Scientist: A phenylalanine sits amid leucines on a helix of the target, a response regulatory domain-containing protein from Spirosoma. What surrounds it?

The target sequence is: MNEASNNSSGLPPTPPANRKPLLGMSFLVVEDYPLNVLFAKRLLEGWCGQIDVAKNGQEALELLNPARHTMVLMDLQMPVMDGYESARRMRERGETLPIIALTADTTVDIETQVQANGLNGILTKPLQSDRLLKLILDYQSPETR

The starting minibinder is: DLDDEEIYRRIRRLEEKYGDEPFARFMREVLELALRARRRGDADKIREFIDFLDDNRDELLEEMRGTRERRRRYLRDFRDLLEMILRR

Predicted complex (target, then binder):
Amino acid sequence: MNEASNNSSGLPPTPPANRKPLLGMSFLVVEDYPLNVLFAKRLLEGWCGQIDVAKNGQEALELLNPARHTMVLMDLQMPVMDGYESARRMRERGETLPIIALTADTTVDIETQVQANGLNGILTKPLQSDRLLKLILDYQSPETR
Amino acid sequence: DLDDEEIYRRIRRLEEKYGDEPFARFMREVLELALRARRRGDADKIREFIDFLDDNRDELLEEMRGTRERRRRYLRDFRDLLEMILRR
């Protein structure tokens, strides 16, 4: 209930925002704990993103499709092959898409290890919707590293 | 505040029932985020957690230990605590 419509400043009204912010994006979620997978899936699909799930780093290497996937969400601590090793092997194959670390751990050395292994960012678990969405949208910008 | 102290007491009671099980750890982290969201006035975030529990009840029950009746009761108690955080 705001009577202050766009004021008589002379600027045109802003068009309505897109309510499907991840439409056309596909995510590879690499996570072995089912509740974390379920929560990530509900958030990403709620924004109209598509999801594939890998249960460990080796399965992630097998499922990754750079023609379809726009971002990898990668748990760092997994059996079989951890997320650092998986990310490094993705980079060795020439993959350039964003890889975002998921961690429950807030130790000081995480950022150094993330960068050293070719990951691009960090989110804590359980995922927070506003932080996850902001991070994803920031990576759609051409100036994002 | 006194409401926060009551909520933390109830969180501790839930933890005593489940200990260090992965479900209990996940739910404690959700409750702590809900309390921070309440302090910011972000009721939608708390509702998001409640909706997650309601929409995924069977999957959540599969991740818990104990008889099915005890698991249902614990999940209900956890959900009720989120509702209390939302209202207060």
């Amino acid at each position: 209930m705001n009577e202050a419509s766009n004021n008589s400043s002379g600027l045109p009204p802003t068009p309505p925002a897109n309510r499907k912010p991840l439409l056309g994006m596909s995510f590879l979620v690499v996570e072995d704990y089912p509740l974390n997978v379920l929560f990530a899936k509900r958030l990403l699909e709620g924004w109209c993103g598509q999801i594939d799930v890998a249960k460990n780093g080796q399965e992630a290497l097998e499922l990754l499709n750079p023609a379809r996937h726009t971002m990898v969400l990668m748990d760092l601590q997994m059996p079989v092959m951890d997320g650092y090793e998986s990310a490094r092997r993705m980079r060795e194959r020439g993959e350039t898409l964003p890889i975002i670390a998921l961690t429950a751990d807030t130790t000081v050395d995480i950022e150094t290890q993330v960068q050293a292994n070719g990951l691009n960012g960090i989110l804590t678990k359980p995922l927070q919707s506003d932080r996850l969405l902001k991070l994803i949208l920031d990576y759609q910008s051409p100036e994002t590293r | 505040d006194l409401d926060d102290e009551e909520i933390y007491r109830r969180i501790r009671r839930l933890e005593e029932k489940y200990g260090d099980e992965p479900f209990a750890r996940f739910m404690r982290e959700v409750l702590e985020l809900a309390l921070r969201a309440r302090r910011r006035g972000d009721a939608d975030k708390i509702r998001e957690f409640i909706d997650f529990l309601d929409d995924n009840r069977d999957e959540l029950l599969e991740e818990m230990r104990g008889t099915r009746e005890r698991r249902r009761r614990y999940l209900r108690d956890f959900r009720d605590l989120l509702e209390m955080i939302l209202r207060r």

Colleague: That is target Phe39, on a helix with Leu35, Leu38 and Arg42. The binder's second and third helices cover this patch and the stretch from target Pro126 to Asp130. All structures and binding effects here are computed, not measured. Each design is compared with the template, the best design so far.

Scientist: What happens if the binder takes Glu29 to Gln, Val30 to Tyr and Phe49 to Glu?

Colleague: Predicted affinity falls. In the template, Glu29 and Val30 rest against target Pro126, and Phe49 against target Phe39. The variant has no reliable pose, but a charge beside that aromatic ring, or crowding at the proline, could be responsible.

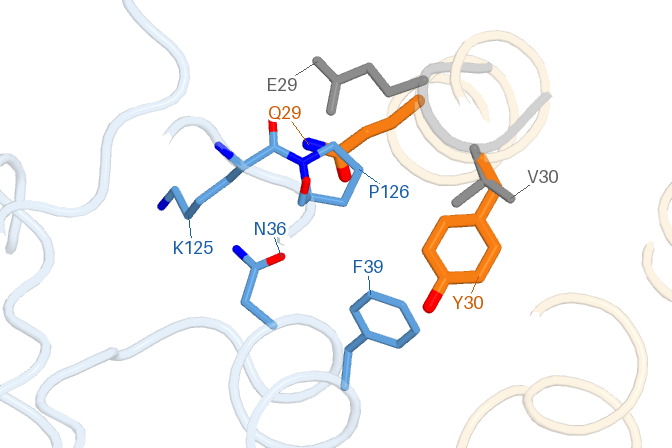
Glu29 to Gln and Val30 to Tyr are overlaid on the earlier pose near target Lys125 and Pro126, with old side chains gray, new ones orange and target residues blue. The close-ups each come from a single predicted structure, whose polar contacts are dashed; some don't hold up in repeat predictions, and the text doesn't count them.

Scientist: And Phe23 to Arg with Leu60 to Ala?

Colleague: The calculation disfavors that pair. Both original side chains lie against target Leu35. The new arrangement is uncertain, though a charged residue and a very short one would presumably cover that leucine less well.

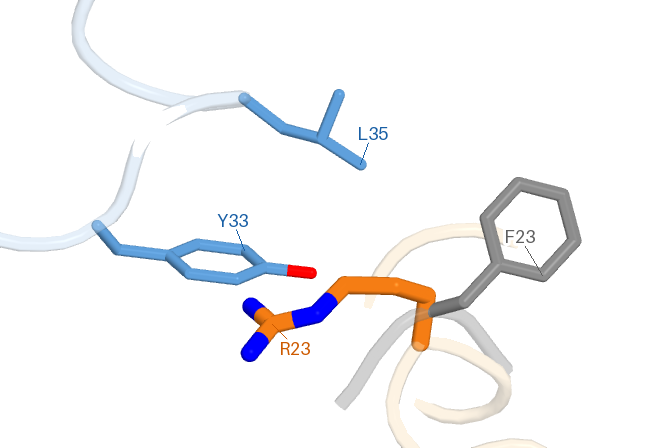
Phe23 to Arg is overlaid on the earlier pose beside target Tyr33 and Leu35.

Scientist: How about Glu29 to Arg, Ala37 to Asn and Lys45 to Glu?

Colleague: This is a far better predicted binder, and it becomes the template. Binder Lys45 had a salt bridge with target Asp130. Glu45 instead lies along target Gln128 and Ser129 and hydrogen bonds to the backbone of Ser129 and Asp130. Backbone NH groups suit a carboxylate, which may outweigh the nearby like charge.

Binder Arg29 meets target Ala104 where Glu29 met Pro126, and the binder's new Asn37 grazes target Gln128. Binder Glu48 also trades its hydrogen bond to target Ser129 for a salt bridge with Arg42 and contact with Phe39 and Leu43. No single substitution can take the credit.

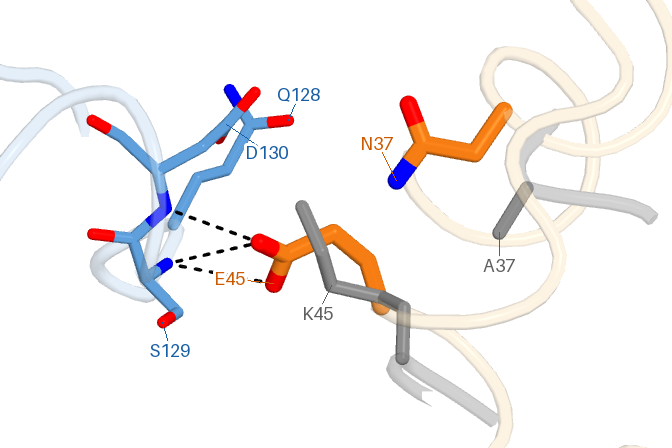
Lys45 to Glu and Ala37 to Asn are shown with target Gln128, Ser129 and Asp130.

Scientist: What do Phe26 to Val, Leu33 to Asp and Phe52 to Trp do?

Colleague: They are predicted to diminish binding sharply. Binder Phe26 spans target Tyr33, Leu35 and Asn36, Leu33 touches target Pro126 and Gln128, and Phe52 nestles among target Leu38, Phe39 and Arg42. No dependable pose emerges. Shrinking one ring, enlarging another and adding a charge could each spoil the fit.

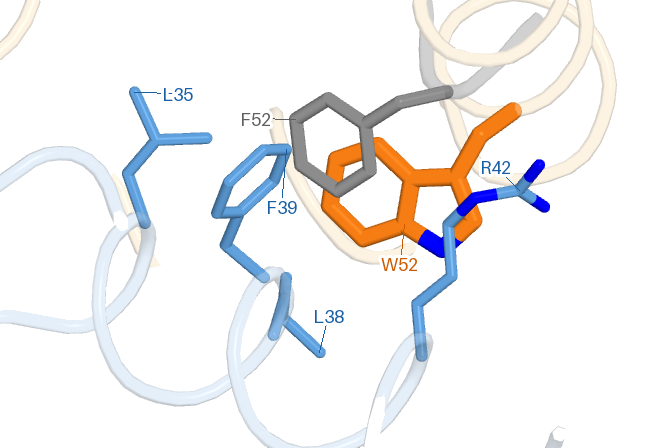
Phe52 to Trp is shown with target Leu35, Leu38, Phe39 and Arg42.

Scientist: Suppose the binder has Pro22 to Val, Glu45 to Gln and Asp55 to Tyr.

Colleague: Predicted affinity falls steeply. Gln45 still touches target Gln128 but lacks the glutamate's backbone hydrogen bonds, suggesting that the charge matters. Target Arg42 loses its salt bridges with both binder Asp55 and Glu48, and Tyr55 only brushes it. Val22 keeps the contact with target Tyr33 and gains a backbone hydrogen bond there, but binder Phe23 loses its own.

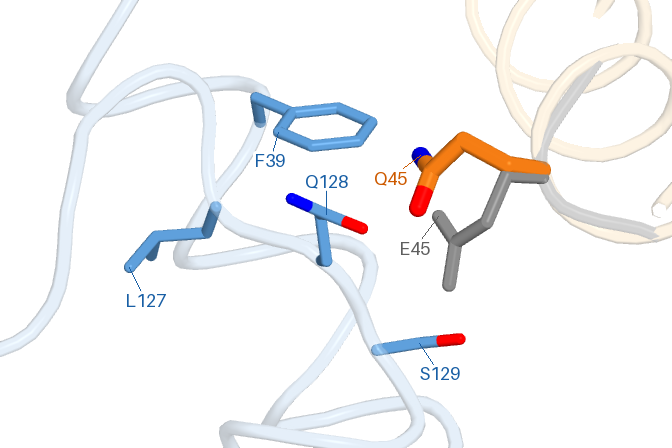
Glu45 to Gln is shown near target Leu127, Gln128 and Ser129, with the old binder overlaid on the new pose.

Scientist: What about Phe49 to Met and Glu63 to Tyr?

Colleague: That design is predicted to bind worse. Binder Phe49 reaches both target Phe39 and Pro126, whereas the flexible methionine makes no lasting contact, and binder Glu48 slips off Phe39 too. Tyr63 meets target Pro34 and Leu35 just as the glutamate does, so the missing ring at 49 seems the likelier cause.

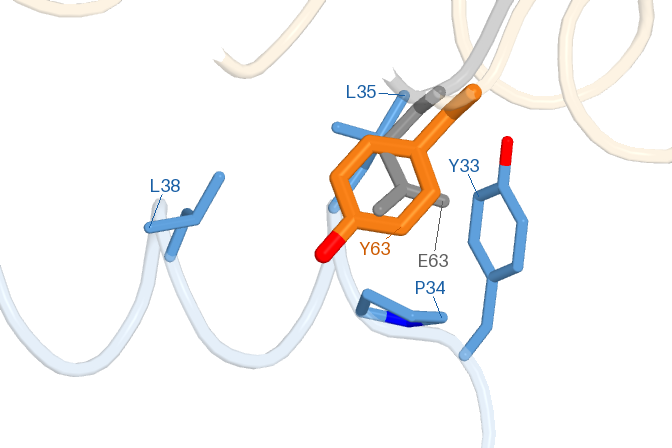
Glu63 to Tyr is shown beside target Pro34 and Leu35.

Scientist: And Glu45 to Thr together with Phe52 to Tyr?

Colleague: The calculation strongly disfavors them. Thr45 just skims target Gln128, apparently too short to make the glutamate's backbone bonds. Tyr52 keeps the phenylalanine's neighbors and adds a hydrogen bond to the backbone of target Leu35. Meanwhile binder Glu48 leaves target Leu43, and binder Asn56 leaves target Leu38. The added bond may not repay these losses.

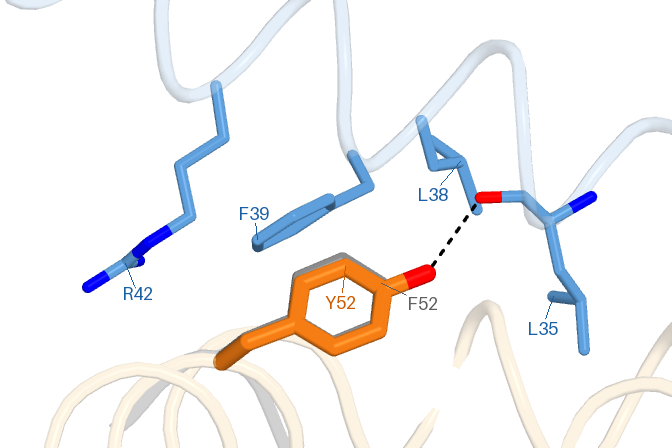
Phe52 to Tyr is shown among target Leu35, Leu38, Phe39 and Arg42.

Scientist: How does Phe26 to Ser fare alongside Glu63 to Lys?

Colleague: The result is a much poorer predicted binder. Serine is unlikely to fill the space that Phe26 occupies against target Tyr33, Leu35 and Asn36, while lysine reverses the charge next to target Pro34 and Leu35. With the binder's placement uncertain, either could be at fault.

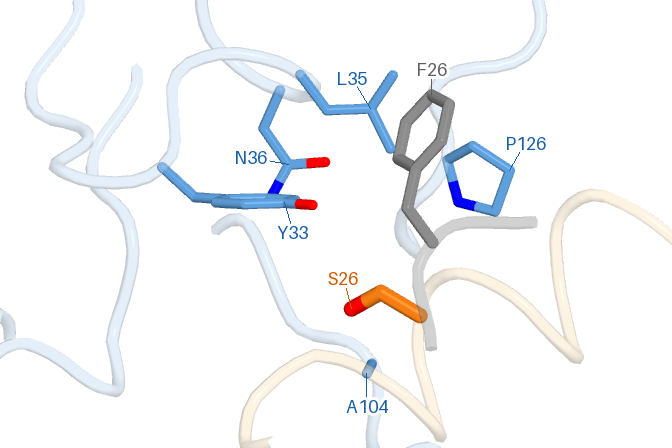
Phe26 to Ser is shown near target Tyr33, Leu35 and Asn36.

Scientist: What if Arg29 to Tyr comes with Phe49 to Tyr?

Colleague: Predicted affinity falls a long way. Tyr29 keeps the contact with target Ala104 and adds Pro126. Tyr49 stays against target Phe39 and Pro126 and hydrogen bonds to the backbone of Leu127. Yet binder Glu45 loses its bond to target Asp130, Phe26 leaves target Asn36, and Glu48 leaves target Leu43. The tyrosines may nudge their neighbors out of place, but the contacts do not fully explain so large a drop.

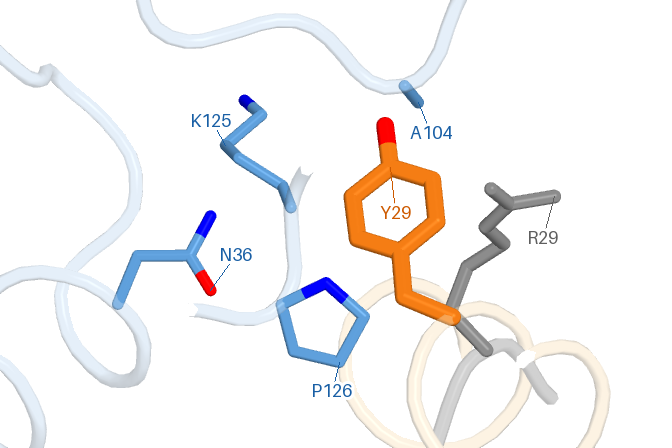
Arg29 to Tyr is shown near target Ala104, Lys125 and Pro126.

Scientist: What comes of Val30 to Ile, Asp42 to Asn and Glu59 to Leu?

Colleague: They are predicted to diminish binding. Asn42, in a binder loop, removes a like charge near target Asp130, and Leu59 adds target Leu35 to the glutamate's contact with Leu38. Both look helpful. However, Ile30 has only a faint contact with target Pro126, where valine sits snugly. Binder Glu45 also loses its bond to target Asp130, while binder Phe26 and Asn56 part from target Asn36 and Leu38, respectively.

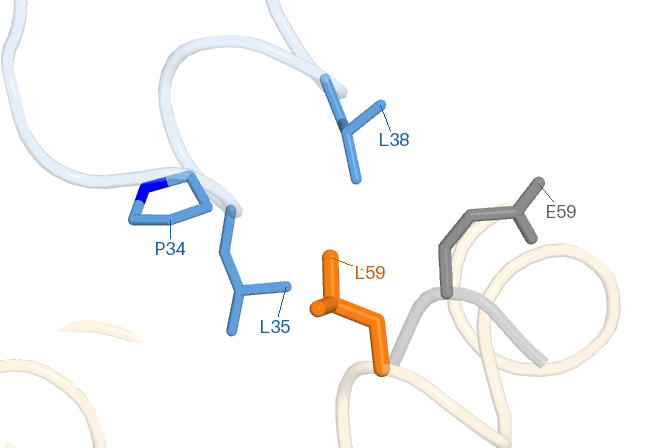
Glu59 to Leu is shown with target Pro34, Leu35 and Leu38.

Scientist: And Arg38 to Ala with Asn56 to His?

Colleague: This pair is favored by the calculation and carried into the template. Binder position 38 makes no persistent target contact with either residue. His56 keeps the asparagine's contact with target Leu38 and adds a hydrogen bond to target Arg42. A ring that can both cover a leucine and accept a hydrogen bond plausibly helps, though its effect is not isolated.

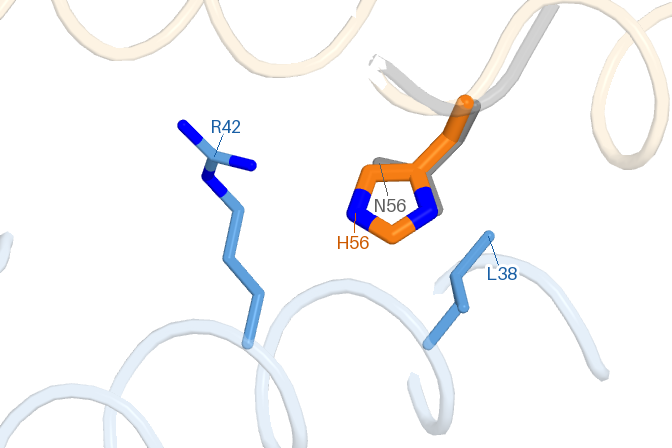
Asn56 to His is shown beside target Leu38 and Arg42.

Scientist: How about Glu45 to Thr, Glu48 to Lys and Glu59 to Tyr?

Colleague: The design is predicted to bind far worse. In this template, binder Glu45 hydrogen bonds to target Ser129 and Asp130, Glu48 lightly touches target Leu43, and Glu59 lies against target Leu38. The variant finds no trustworthy pose. Threonine probably forfeits those bonds again, and Lys48 may be repelled by target Arg42.

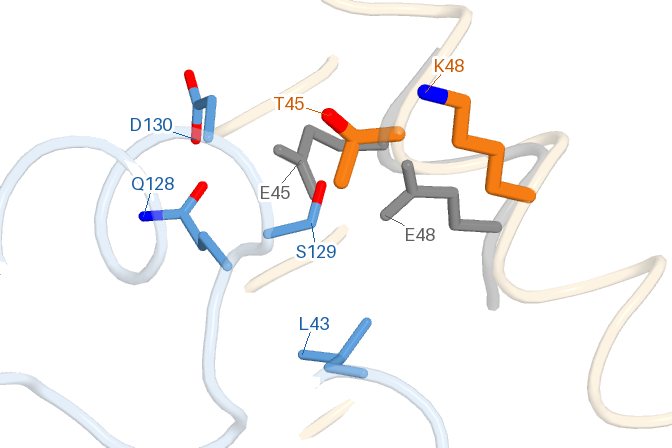
Glu45 to Thr and Glu48 to Lys are overlaid on the earlier pose near target Leu43, Ser129 and Asp130.

Scientist: What about Arg29 to Asn, Phe49 to Lys and Glu63 to Arg?

Colleague: These are heavily disfavored by the calculation. The original residues touch target Ala104 and Pro126, Phe39 and Pro126, and Pro34 and Leu35, respectively. The new contacts cannot be read reliably, but lysine at binder position 49 would put a charge between nonpolar neighbors, as glutamate would have earlier.

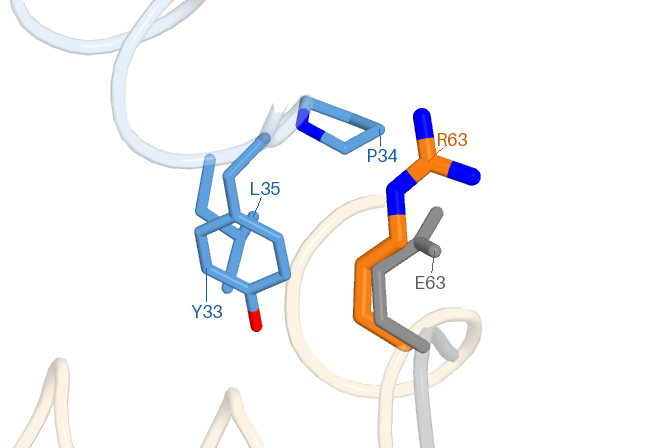
Glu63 to Arg is shown near target Tyr33, Pro34 and Leu35.

Scientist: Suppose we take Glu16 to Arg, Leu33 to Ser and Asp80 to Arg.

Colleague: Predicted affinity rises, and this becomes the template. Ser33 retains the leucine's contact with target Pro126 and turns a simple contact with target Gln128 into a hydrogen bond, although binder Phe26 loses touch with target Asn36. A small neutral hydroxyl seems to suit the glutamine's amide. Binder positions 16 and 80 have no stable target contact before or after, but the arginines could contribute indirectly.

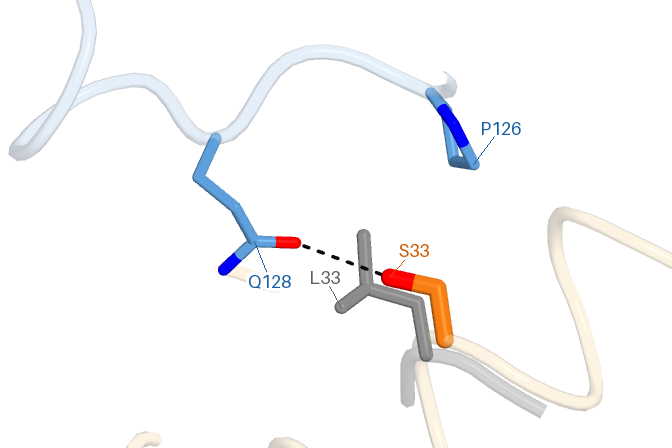
Leu33 to Ser is shown with target Pro126 and Gln128.

Scientist: And Arg72 to Glu with Tyr74 to Thr?

Colleague: Predicted affinity is essentially unchanged, so the template stays. Both positions are on the binder's fourth helix, and neither engages the target with its old or new side chain.

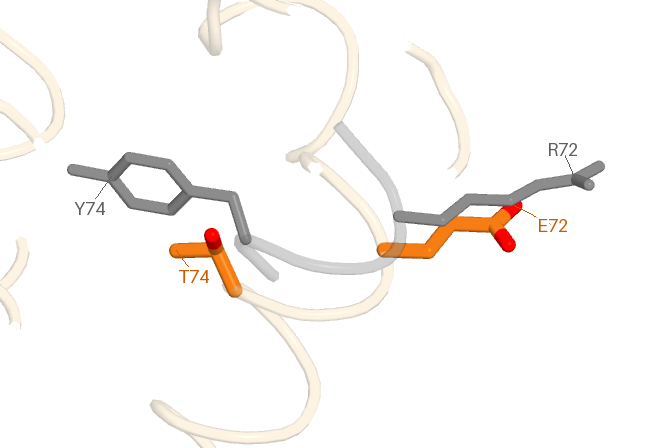
Arg72 to Glu and Tyr74 to Thr are shown with no target residue close enough to draw.

Scientist: What do Arg36 to Glu and Glu63 to Ala do?

Colleague: They give a far poorer predicted binder. Ala63 still touches target Leu35 but, unlike glutamate, misses Pro34. Binder position 36 has no consistent target contact either way, yet nearby Ser33 loses target Pro126 and Asn37 loses its hydrogen bond to target Gln128. Binder Glu48 also leaves target Phe39. Binder Phe26, Arg29 and Glu45 gain contacts, so the size of the drop is hard to explain.

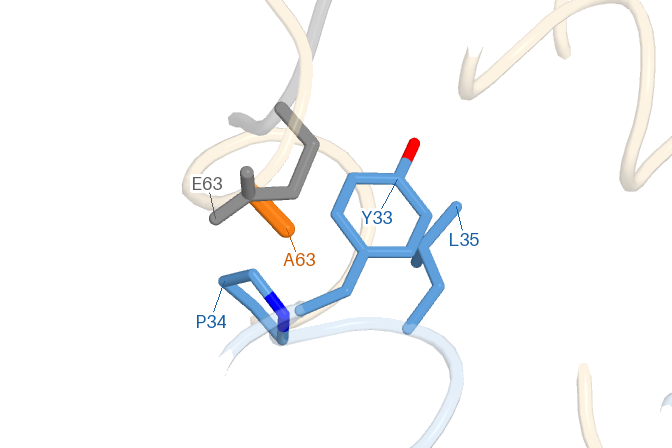
Glu63 to Ala is shown beside target Tyr33, Pro34 and Leu35.

Scientist: How about Phe23 to Met, Glu45 to Gly and Asp51 to Glu?

Colleague: Predicted affinity falls markedly. Met23 only grazes target Tyr33, losing the phenylalanine's backbone hydrogen bond there and its contact with target Leu35. Gly45 has no side chain to bond with target Ser129 and Asp130, and Glu51 loses the aspartate's slight contact with target Arg42. The whole binder shifts, perhaps because its hold weakens at both ends of the site.

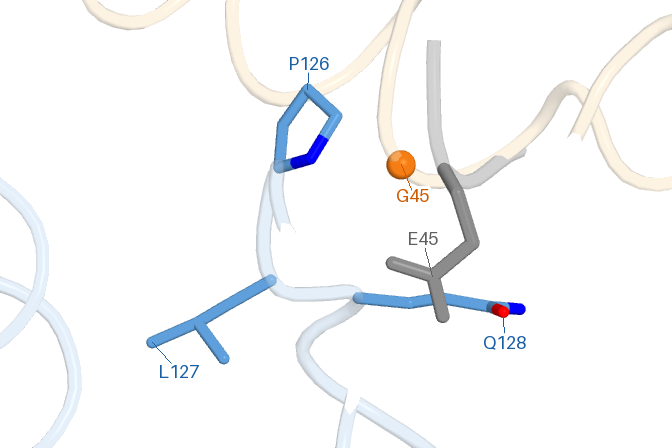
Glu45 to Gly is shown near target Pro126, Leu127 and Gln128, with the old binder overlaid on the new pose.

Scientist: Which design is best overall?

Colleague: The one carrying Glu16 to Arg, Glu29 to Arg, Leu33 to Ser, Ala37 to Asn, Arg38 to Ala, Lys45 to Glu, Asn56 to His and Asp80 to Arg. It is predicted to bind far better than the start, with a confidently modelled interface, although the bond from binder His56 to target Arg42 does not persist.

Its sequence is: DLDDEEIYRRIRRLERKYGDEPFARFMRRVLESALRNARRGDADEIREFIDFLDDHRDELLEEMRGTRERRRRYLRDFRRLLEMILRR

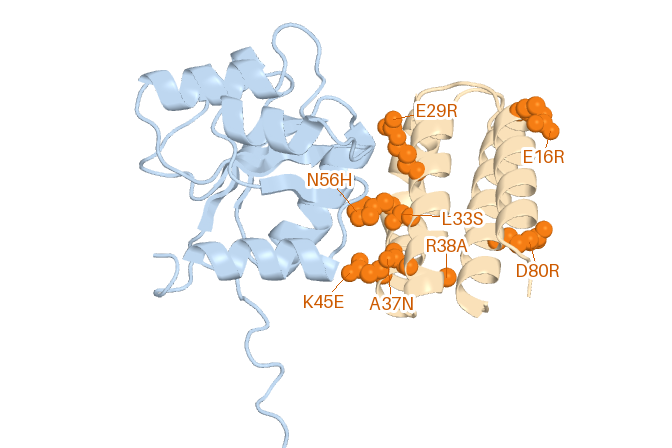
The final complex has the target in pale blue, the binder in pale orange and side chains that differ from the start as orange spheres.

Scientist: So what does this target want from a binder?

Colleague: The predictions favor a nonpolar center with polar edges. Binder Phe23, Phe26 and Leu60 cover target Leu35, Phe49 and Phe52 meet target Phe39, and Val30 rests on target Pro126. Around them, the favored binder has Glu45 for the backbone of target Ser129 and Asp130, acidic Glu48 and Asp55 for target Arg42, and the neutral hydrogen bonders Ser33 and Asn37 for target Gln128. Binder Arg29, His56 and Glu63 line target Ala104, Leu38 and Pro34, respectively.

Since substitutions come in groups, the warnings are inferences. The predictions argue against shrinking, enlarging or charging the central phenylalanines, and against replacing binder Glu45 or Glu63. They also discourage adding tyrosines for extra contacts when existing ones are lost in exchange.